The starting design is a 94-residue minibinder that lays three strands and a loop against its target, a 2Fe-2S ferredoxin from Zoogloeaceae.

Target sequence: MAKPEKHVFVCSHIHPPELGRPSCGACGGKDVAGAFYQQLKERELLGRFAITRTGCLGACSAGPVALVYPEGLMYGKLKPEDVATIIDEHLLGNQPVERLKVSAEVWG

Starting design: GDKDFRVISDIEYSVRKKKGKYRVLFLHYFEYKGNVYPALLRIDVKKGKIIPTLVGWHNFEYDDYEDVMKLYKKSKHFKKFEKKSLKKLKKILN

Folding the sequences together gives this model.
Amino acid sequence: MAKPEKHVFVCSHIHPPELGRPSCGACGGKDVAGAFYQQLKERELLGRFAITRTGCLGACSAGPVALVYPEGLMYGKLKPEDVATIIDEHLLGNQPVERLKVSAEVWG
Amino acid sequence: GDKDFRVISDIEYSVRKKKGKYRVLFLHYFEYKGNVYPALLRIDVKKGKIIPTLVGWHNFEYDDYEDVMKLYKKSKHFKKFEKKSLKKLKKILN
């Protein structure tokens, strides 16, 4: 099997709430990752595109975040409702969703 | 062992720069027993110190992920991935 055409990495790390640090999991990272997986599966796009949950990518304050390769760009403040747009415009259409990107000064 | 792994891609990366600190996430793919896995290496650079970390993950499809990544981390393929990533890092920092 060849590597996927594009790969989405969603941070879903959760810190215990008493630590006081933001985490992507506490802000809905698991829900975002689940939405990617379910929609890619339903549309028979798994294999062509891949979705992986990760530990901390180091941008949890902008979370939930998704890092997309091969472009190496990061989306932030994601909601499950954003997933269909990313799949249609970026994964299938090769057009990054500019309104969802974290700033290039932060990731780029 | 080492012969069970096959590197199947070039190295891709993404950069985070914040207040003189860098974080670079390097990615390549390998095959192990018919399955394709990502390897995501995070290198943090701060105050001249370079700290590589192989990022852990949870896979939706493969339930042997943690065992495979433990074997991969010990392999010559990972050592080569880390070495090549550090070379790319030097170019990024210049």

The binder's strands cover the target's His7, Phe9, Leu67 and Tyr69, while its loop forms backbone hydrogen bonds with target Arg53 and Gly55. All structures and binding effects here are computed predictions, not laboratory measurements. Each candidate carries one binder mutation and is compared with the parent sequence, the best design so far.

## Candidate 1

Problem: Is Tyr13→Met neutral for binding?

Solution: Yes, it is predicted to be neutral. On the second strand, tyrosine only grazes target Tyr69 and methionine finds no lasting contact, so little is at stake.

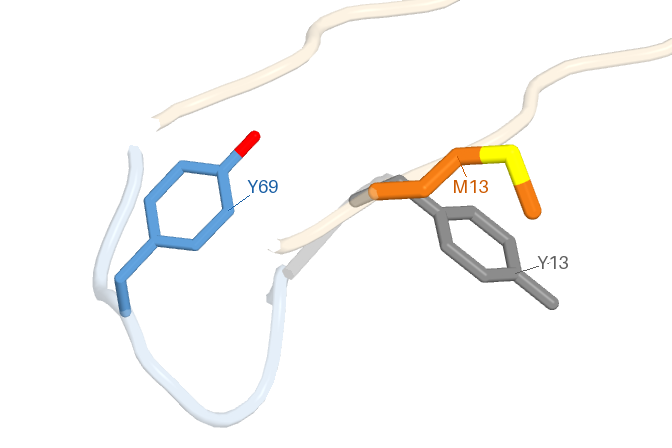
Tyr13→Met beside target Tyr69, with the old side chain gray, the new one orange and the target blue. Dashes in these pictures mark polar contacts in a single prediction; a bond that most other predictions lack is treated as absent in the text.

## Candidate 2

Problem: Does Glu12→Arg improve on the parent sequence?

Solution: No, predicted binding is on a par. This second-strand position loses its salt bridge to target Lys3 but still rests against Tyr69 and Pro70, suggesting that the bridge is dispensable.

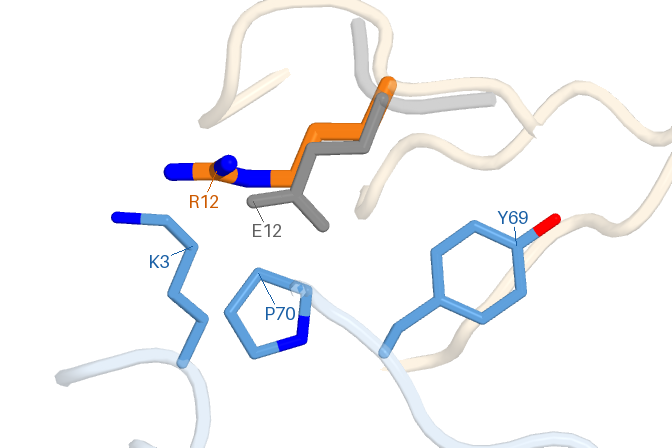
Glu12→Arg with target Lys3, Tyr69 and Pro70.

## Candidate 3

Problem: Would a Tyr13→His variant lose grip?

Solution: No, its modelled grip stays the same. Histidine, like tyrosine, merely brushes target Tyr69. Binder Glu12 leaves target Pro70 at no evident cost.

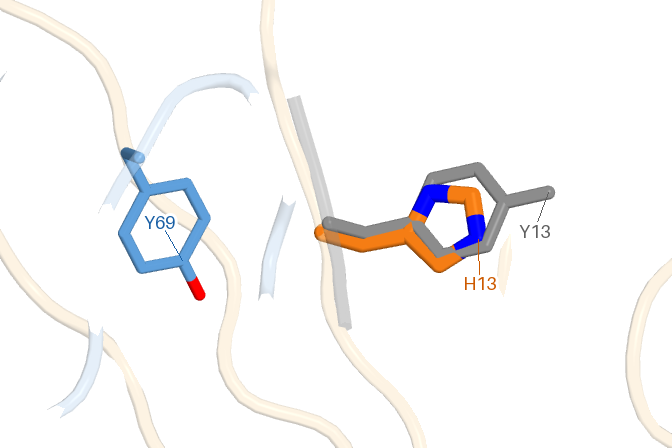
Tyr13→His beside target Tyr69.

## Candidate 4

Problem: Would you expect Gly56→Gln to loosen the binder's hold?

Solution: No, the predicted hold is unchanged. This loop residue hydrogen-bonds to target Gly55 backbone to backbone, which glutamine also does.

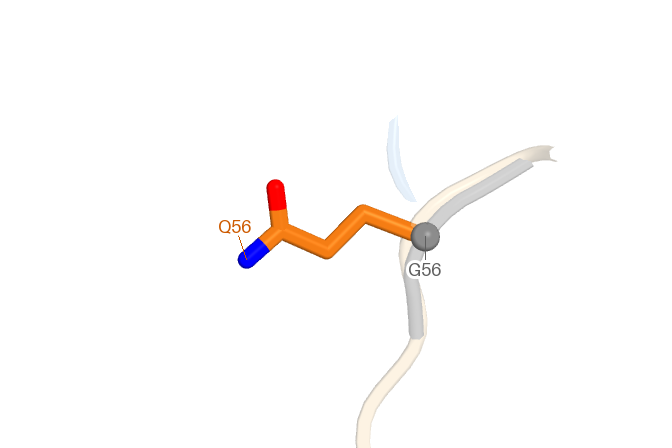
Gly56→Gln, with no target residue near enough to draw.

## Candidate 5

Problem: Is Leu40→Met a neutral change?

Solution: Yes, computed binding is similar. This fourth-strand side chain stays hydrophobic, keeping target Tyr69 and adding Phe9. Binder Ser14 switches its hydrogen bond from target Tyr69 to the Gly72 backbone.

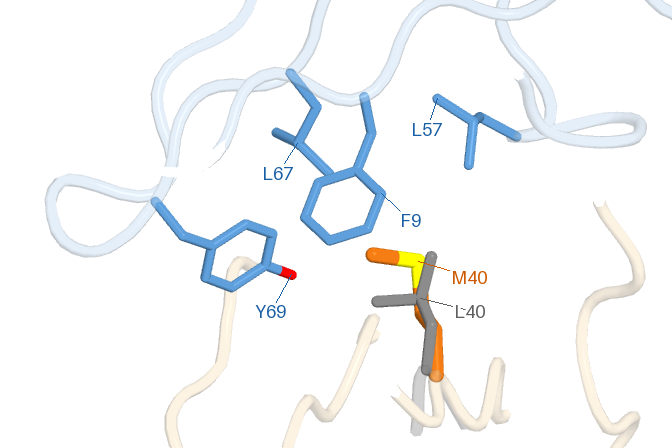
Leu40→Met with target Phe9, Leu57, Leu67 and Tyr69.

## Candidate 6

Problem: Does Lys17→Arg improve binding?

Solution: No, predicted binding is comparable. On the second strand, lysine has no steady target partner and arginine only skims target Glu105.

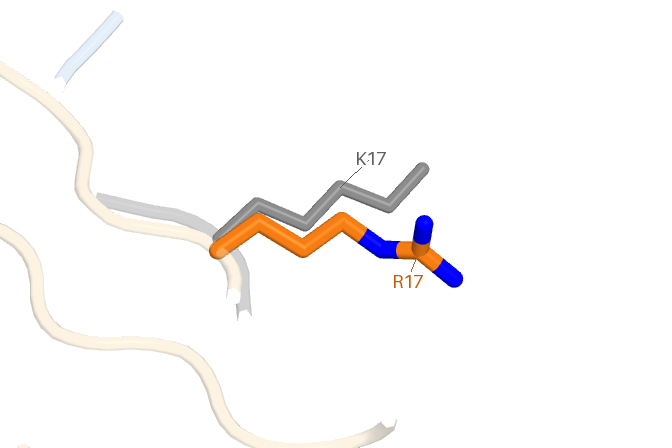
Lys17→Arg, with no target residue within drawing range.

## Candidate 7

Problem: If Phe26→Tyr were made, would the binder lose grip?

Solution: Yes, its predicted grip loosens. The third-strand phenylalanine hardly reaches target Tyr69, and tyrosine makes no stable contact. However, binder Ser9, Ser14 and His58 lose their packing against target Lys3, Gly72 and Arg53, respectively, so the added hydroxyl may disturb how the binder sits.

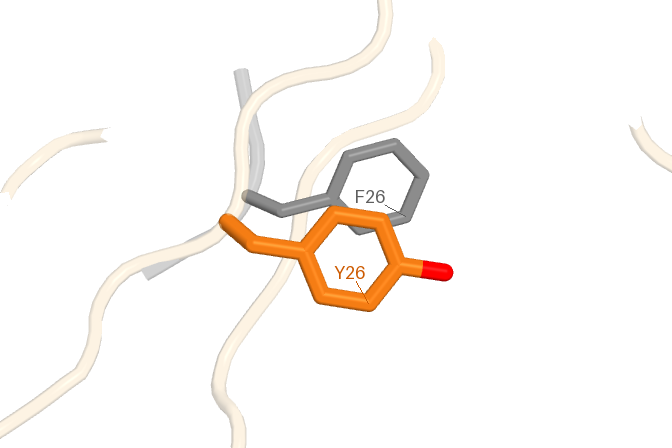
Phe26→Tyr, with no target residue close enough to show.

## Candidate 8

Problem: Would you expect Arg23→Glu to loosen the hold?

Solution: No, the modelled hold is about the same. The third-strand arginine lies against target Gly58 and hydrogen-bonds to its backbone, while glutamate just grazes Leu57 and Gly58. The lost contacts apparently contribute little.

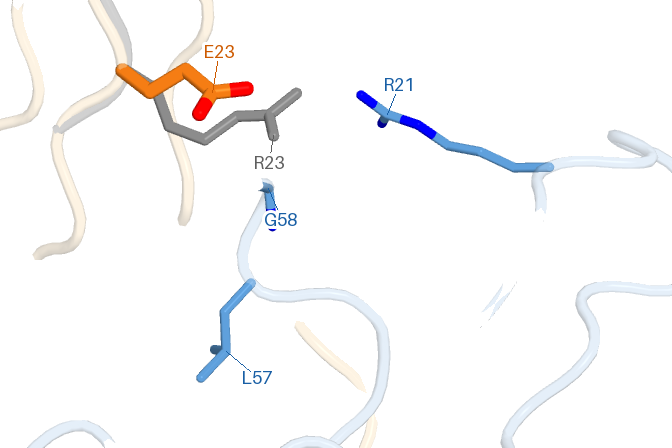
Arg23→Glu with target Arg21, Leu57 and Gly58.

## Candidate 9

Problem: Is Leu27→Tyr neutral as far as binding goes?

Solution: No, it is predicted to be highly detrimental. Leucine, on the third strand, nestles against target Phe9 and Tyr69. The variant cannot be placed reliably, so its contacts are unknown, but a larger, polar-tipped ring plausibly does not fit.

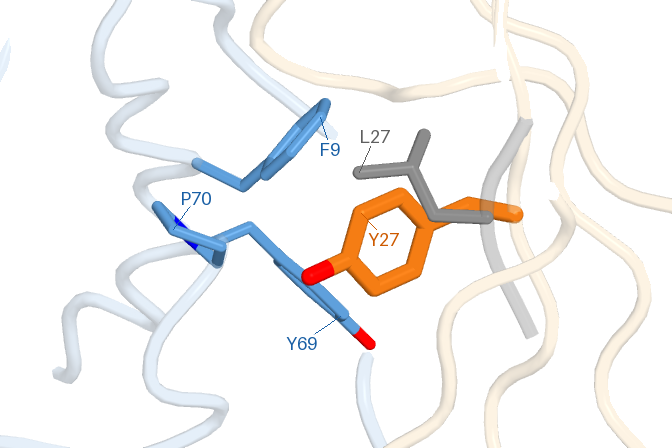
Leu27→Tyr laid onto the parent sequence's pose, with target Phe9, Tyr69 and Pro70.

## Candidate 10

Problem: Does Arg16→Lys bind better than the parent sequence?

Solution: No, predicted binding is on a par. Both long, positive side chains reach from the second strand to target Val106 and Trp107. Lysine adds a hydrogen bond to the Val106 backbone without clear benefit.

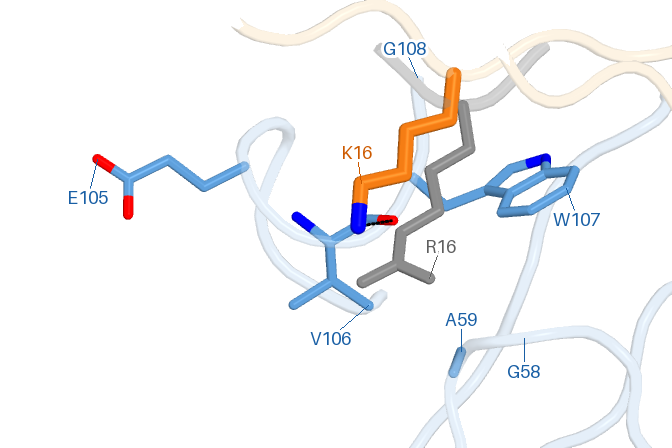
Arg16→Lys with target residues including Val106 and Trp107.

## Candidate 11

Problem: Would an Arg16→Phe variant lose grip?

Solution: No, its predicted grip tightens. Position 16 trades target Val106 and Trp107 for Leu67 and Met74, a hydrophobic pair that likely suits an uncharged ring. Binder Lys18 gains contact with target Trp107 as binder Ser14 loses it, and binder Leu25 leaves target Leu57. Phe16 joins the parent sequence.

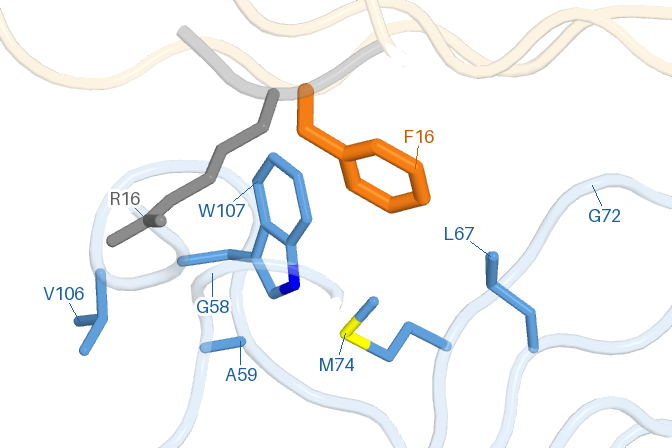
Arg16→Phe with target residues including Leu67, Met74, Val106 and Trp107.

## Candidate 12

Problem: Would you expect Val36→Ile to loosen the hold?

Solution: No, the computed hold is unchanged. On the fourth strand, valine brushes target Ala2, whereas isoleucine settles against Met1 and Ala2. This chain end may be too mobile to reward extra packing.

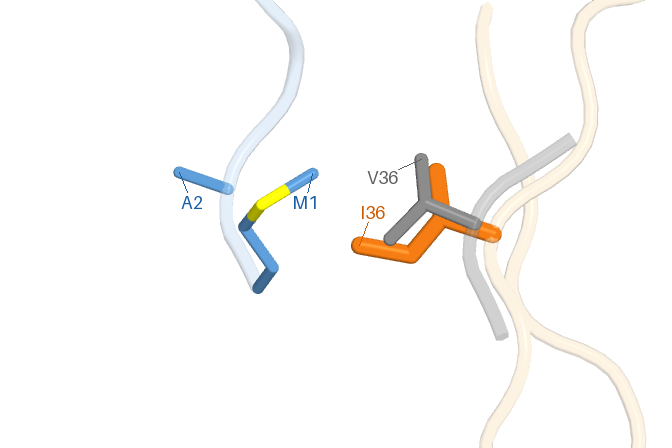
Val36→Ile with target Met1 and Ala2.

## Candidate 13

Problem: Is Ser9→Arg a neutral change?

Solution: No, it is predicted to be detrimental. Either loop residue lies against target Lys3, so the contacts do not explain the decline, though repulsion between positive charges is possible.

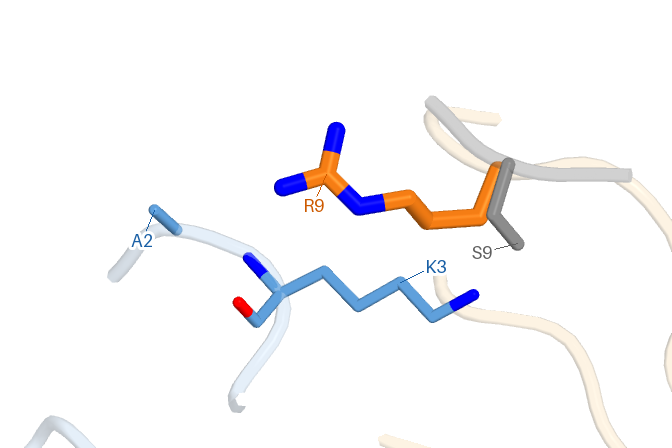
Ser9→Arg with target Ala2 and Lys3.

## Candidate 14

Problem: Does Ser14→Ala improve on the parent sequence?

Solution: Yes, predicted binding improves. This second-strand position gives up its hydrogen bond to target Tyr69 but stays packed against Tyr69 and Gly72. Burying serine's hydroxyl may cost more than the bond repays. Ala14 joins the parent sequence.

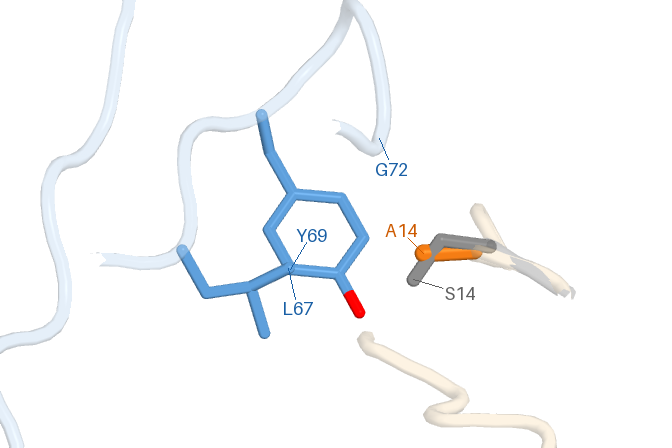
Ser14→Ala with target Leu67, Tyr69 and Gly72.

## Candidate 15

Problem: Would a Glu61→Lys variant lose grip?

Solution: No, its modelled grip stays the same. This loop position swaps a glancing contact with target Tyr37 for packing against Met1, and seems indifferent to charge reversal.

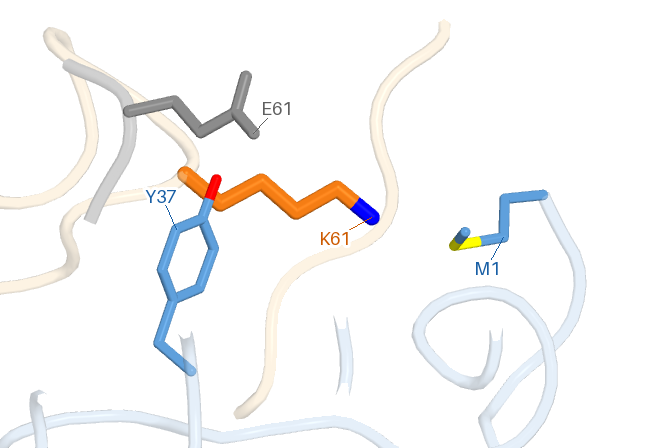
Glu61→Lys with target Met1 and Tyr37.

## Candidate 16

Problem: Would you expect Tyr29→Gln to loosen the hold?

Solution: Yes, the predicted hold loosens greatly. The third-strand tyrosine spans target Lys3, Pro4 and His7 and hydrogen-bonds to His7. Glutamine retains only Lys3, and binder Leu40 loses target Leu67. A flexible amide apparently cannot replace the broad ring and its hydroxyl.

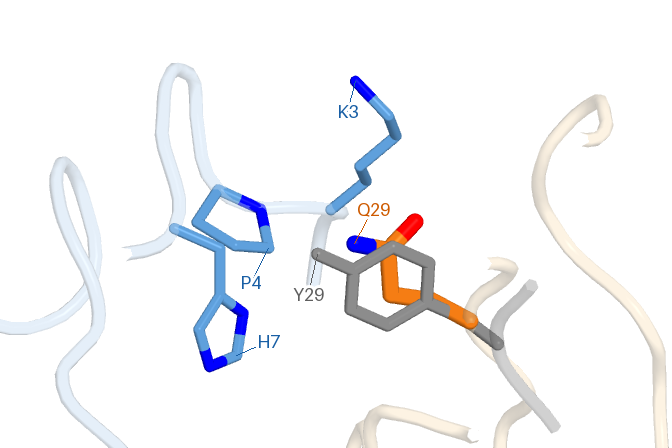
Tyr29→Gln with target Lys3, Pro4 and His7.

## Candidate 17

Problem: Is Val55→Arg neutral for binding?

Solution: No, it is computed to be detrimental. This loop position exchanges packing against target Gly55 for a hydrogen bond to the Cys56 backbone. Binder Gly56 loses its backbone bond to target Gly55, and binder Trp57 leaves target Thr52, suggesting that arginine unseats part of the loop.

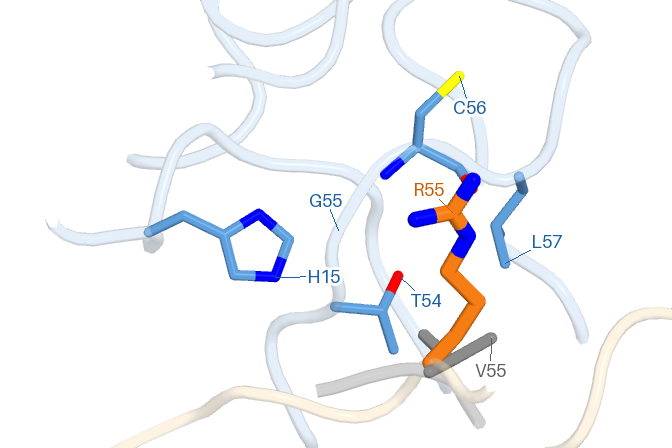
Val55→Arg with target residues including Thr54, Gly55 and Cys56.

## Candidate 18

Problem: Does Phe16→Glu improve binding?

Solution: No, predicted binding declines sharply. Glutamate abandons target Leu67 and Met74 for Trp107, with which binder Lys18 and Arg23 both lose contact. A carboxylate is probably a poor match for this hydrophobic patch.

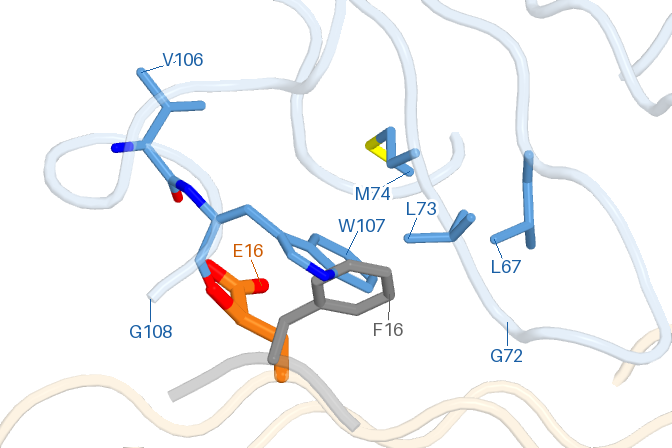
Phe16→Glu with target residues including Leu67, Met74 and Trp107.

## Candidate 19

Problem: If Arg42→Tyr were made, would the binder lose grip?

Solution: Yes, its predicted grip loosens. This fourth-strand position keeps target Leu57 but loses its hydrogen bond to the Cys56 backbone. Binder Val55 and Gly56 also lose their contacts with target Gly55, as does binder Trp57 with target Thr52, so arginine may help seat the loop.

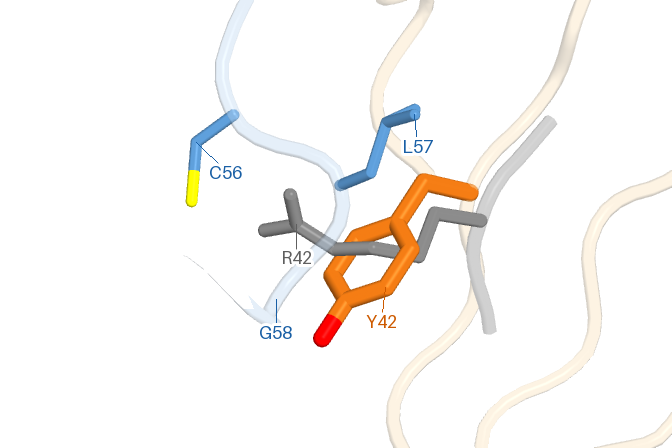
Arg42→Tyr with target Cys56, Leu57 and Gly58.

## What the target wants

The best design is candidate 14, which carries Arg16→Phe and Ser14→Ala. It is predicted to bind far better than the starting design, with a confidently modelled interface.

Final design: GDKDFRVISDIEYAVFKKKGKYRVLFLHYFEYKGNVYPALLRIDVKKGKIIPTLVGWHNFEYDDYEDVMKLYKKSKHFKKFEKKSLKKLKKILN

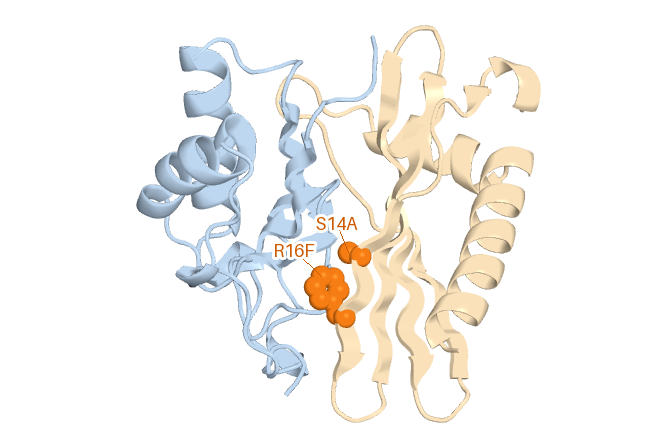
The final complex, with the target pale blue, the binder pale orange and the side chains from Ser14→Ala and Arg16→Phe as orange spheres.

The predictions favor well-fitted hydrophobic side chains over the target's strands: binder Phe16 against target Leu67 and Met74, a small Ala14 against target Tyr69 and Gly72, and Leu27 against target Phe9 and Tyr69. They also favor binder Tyr29, which offers both a ring and a hydrogen bond to target His7.

Binder Arg42 and Val55 appear to keep the loop's backbone paired with target Gly55. Binder Leu25, Pro38, Trp57, His58 and Phe60 complete much of the interface, though their preferences are untested.

The mutations tried at binder positions 12, 13, 17, 23, 36, 40, 56 and 61 make little predicted difference, even where they add contacts. The predictions argue against arginine at 9 or 55 and tyrosine at 26 or 42, and most strongly against glutamate at 16, tyrosine at 27 and glutamine at 29.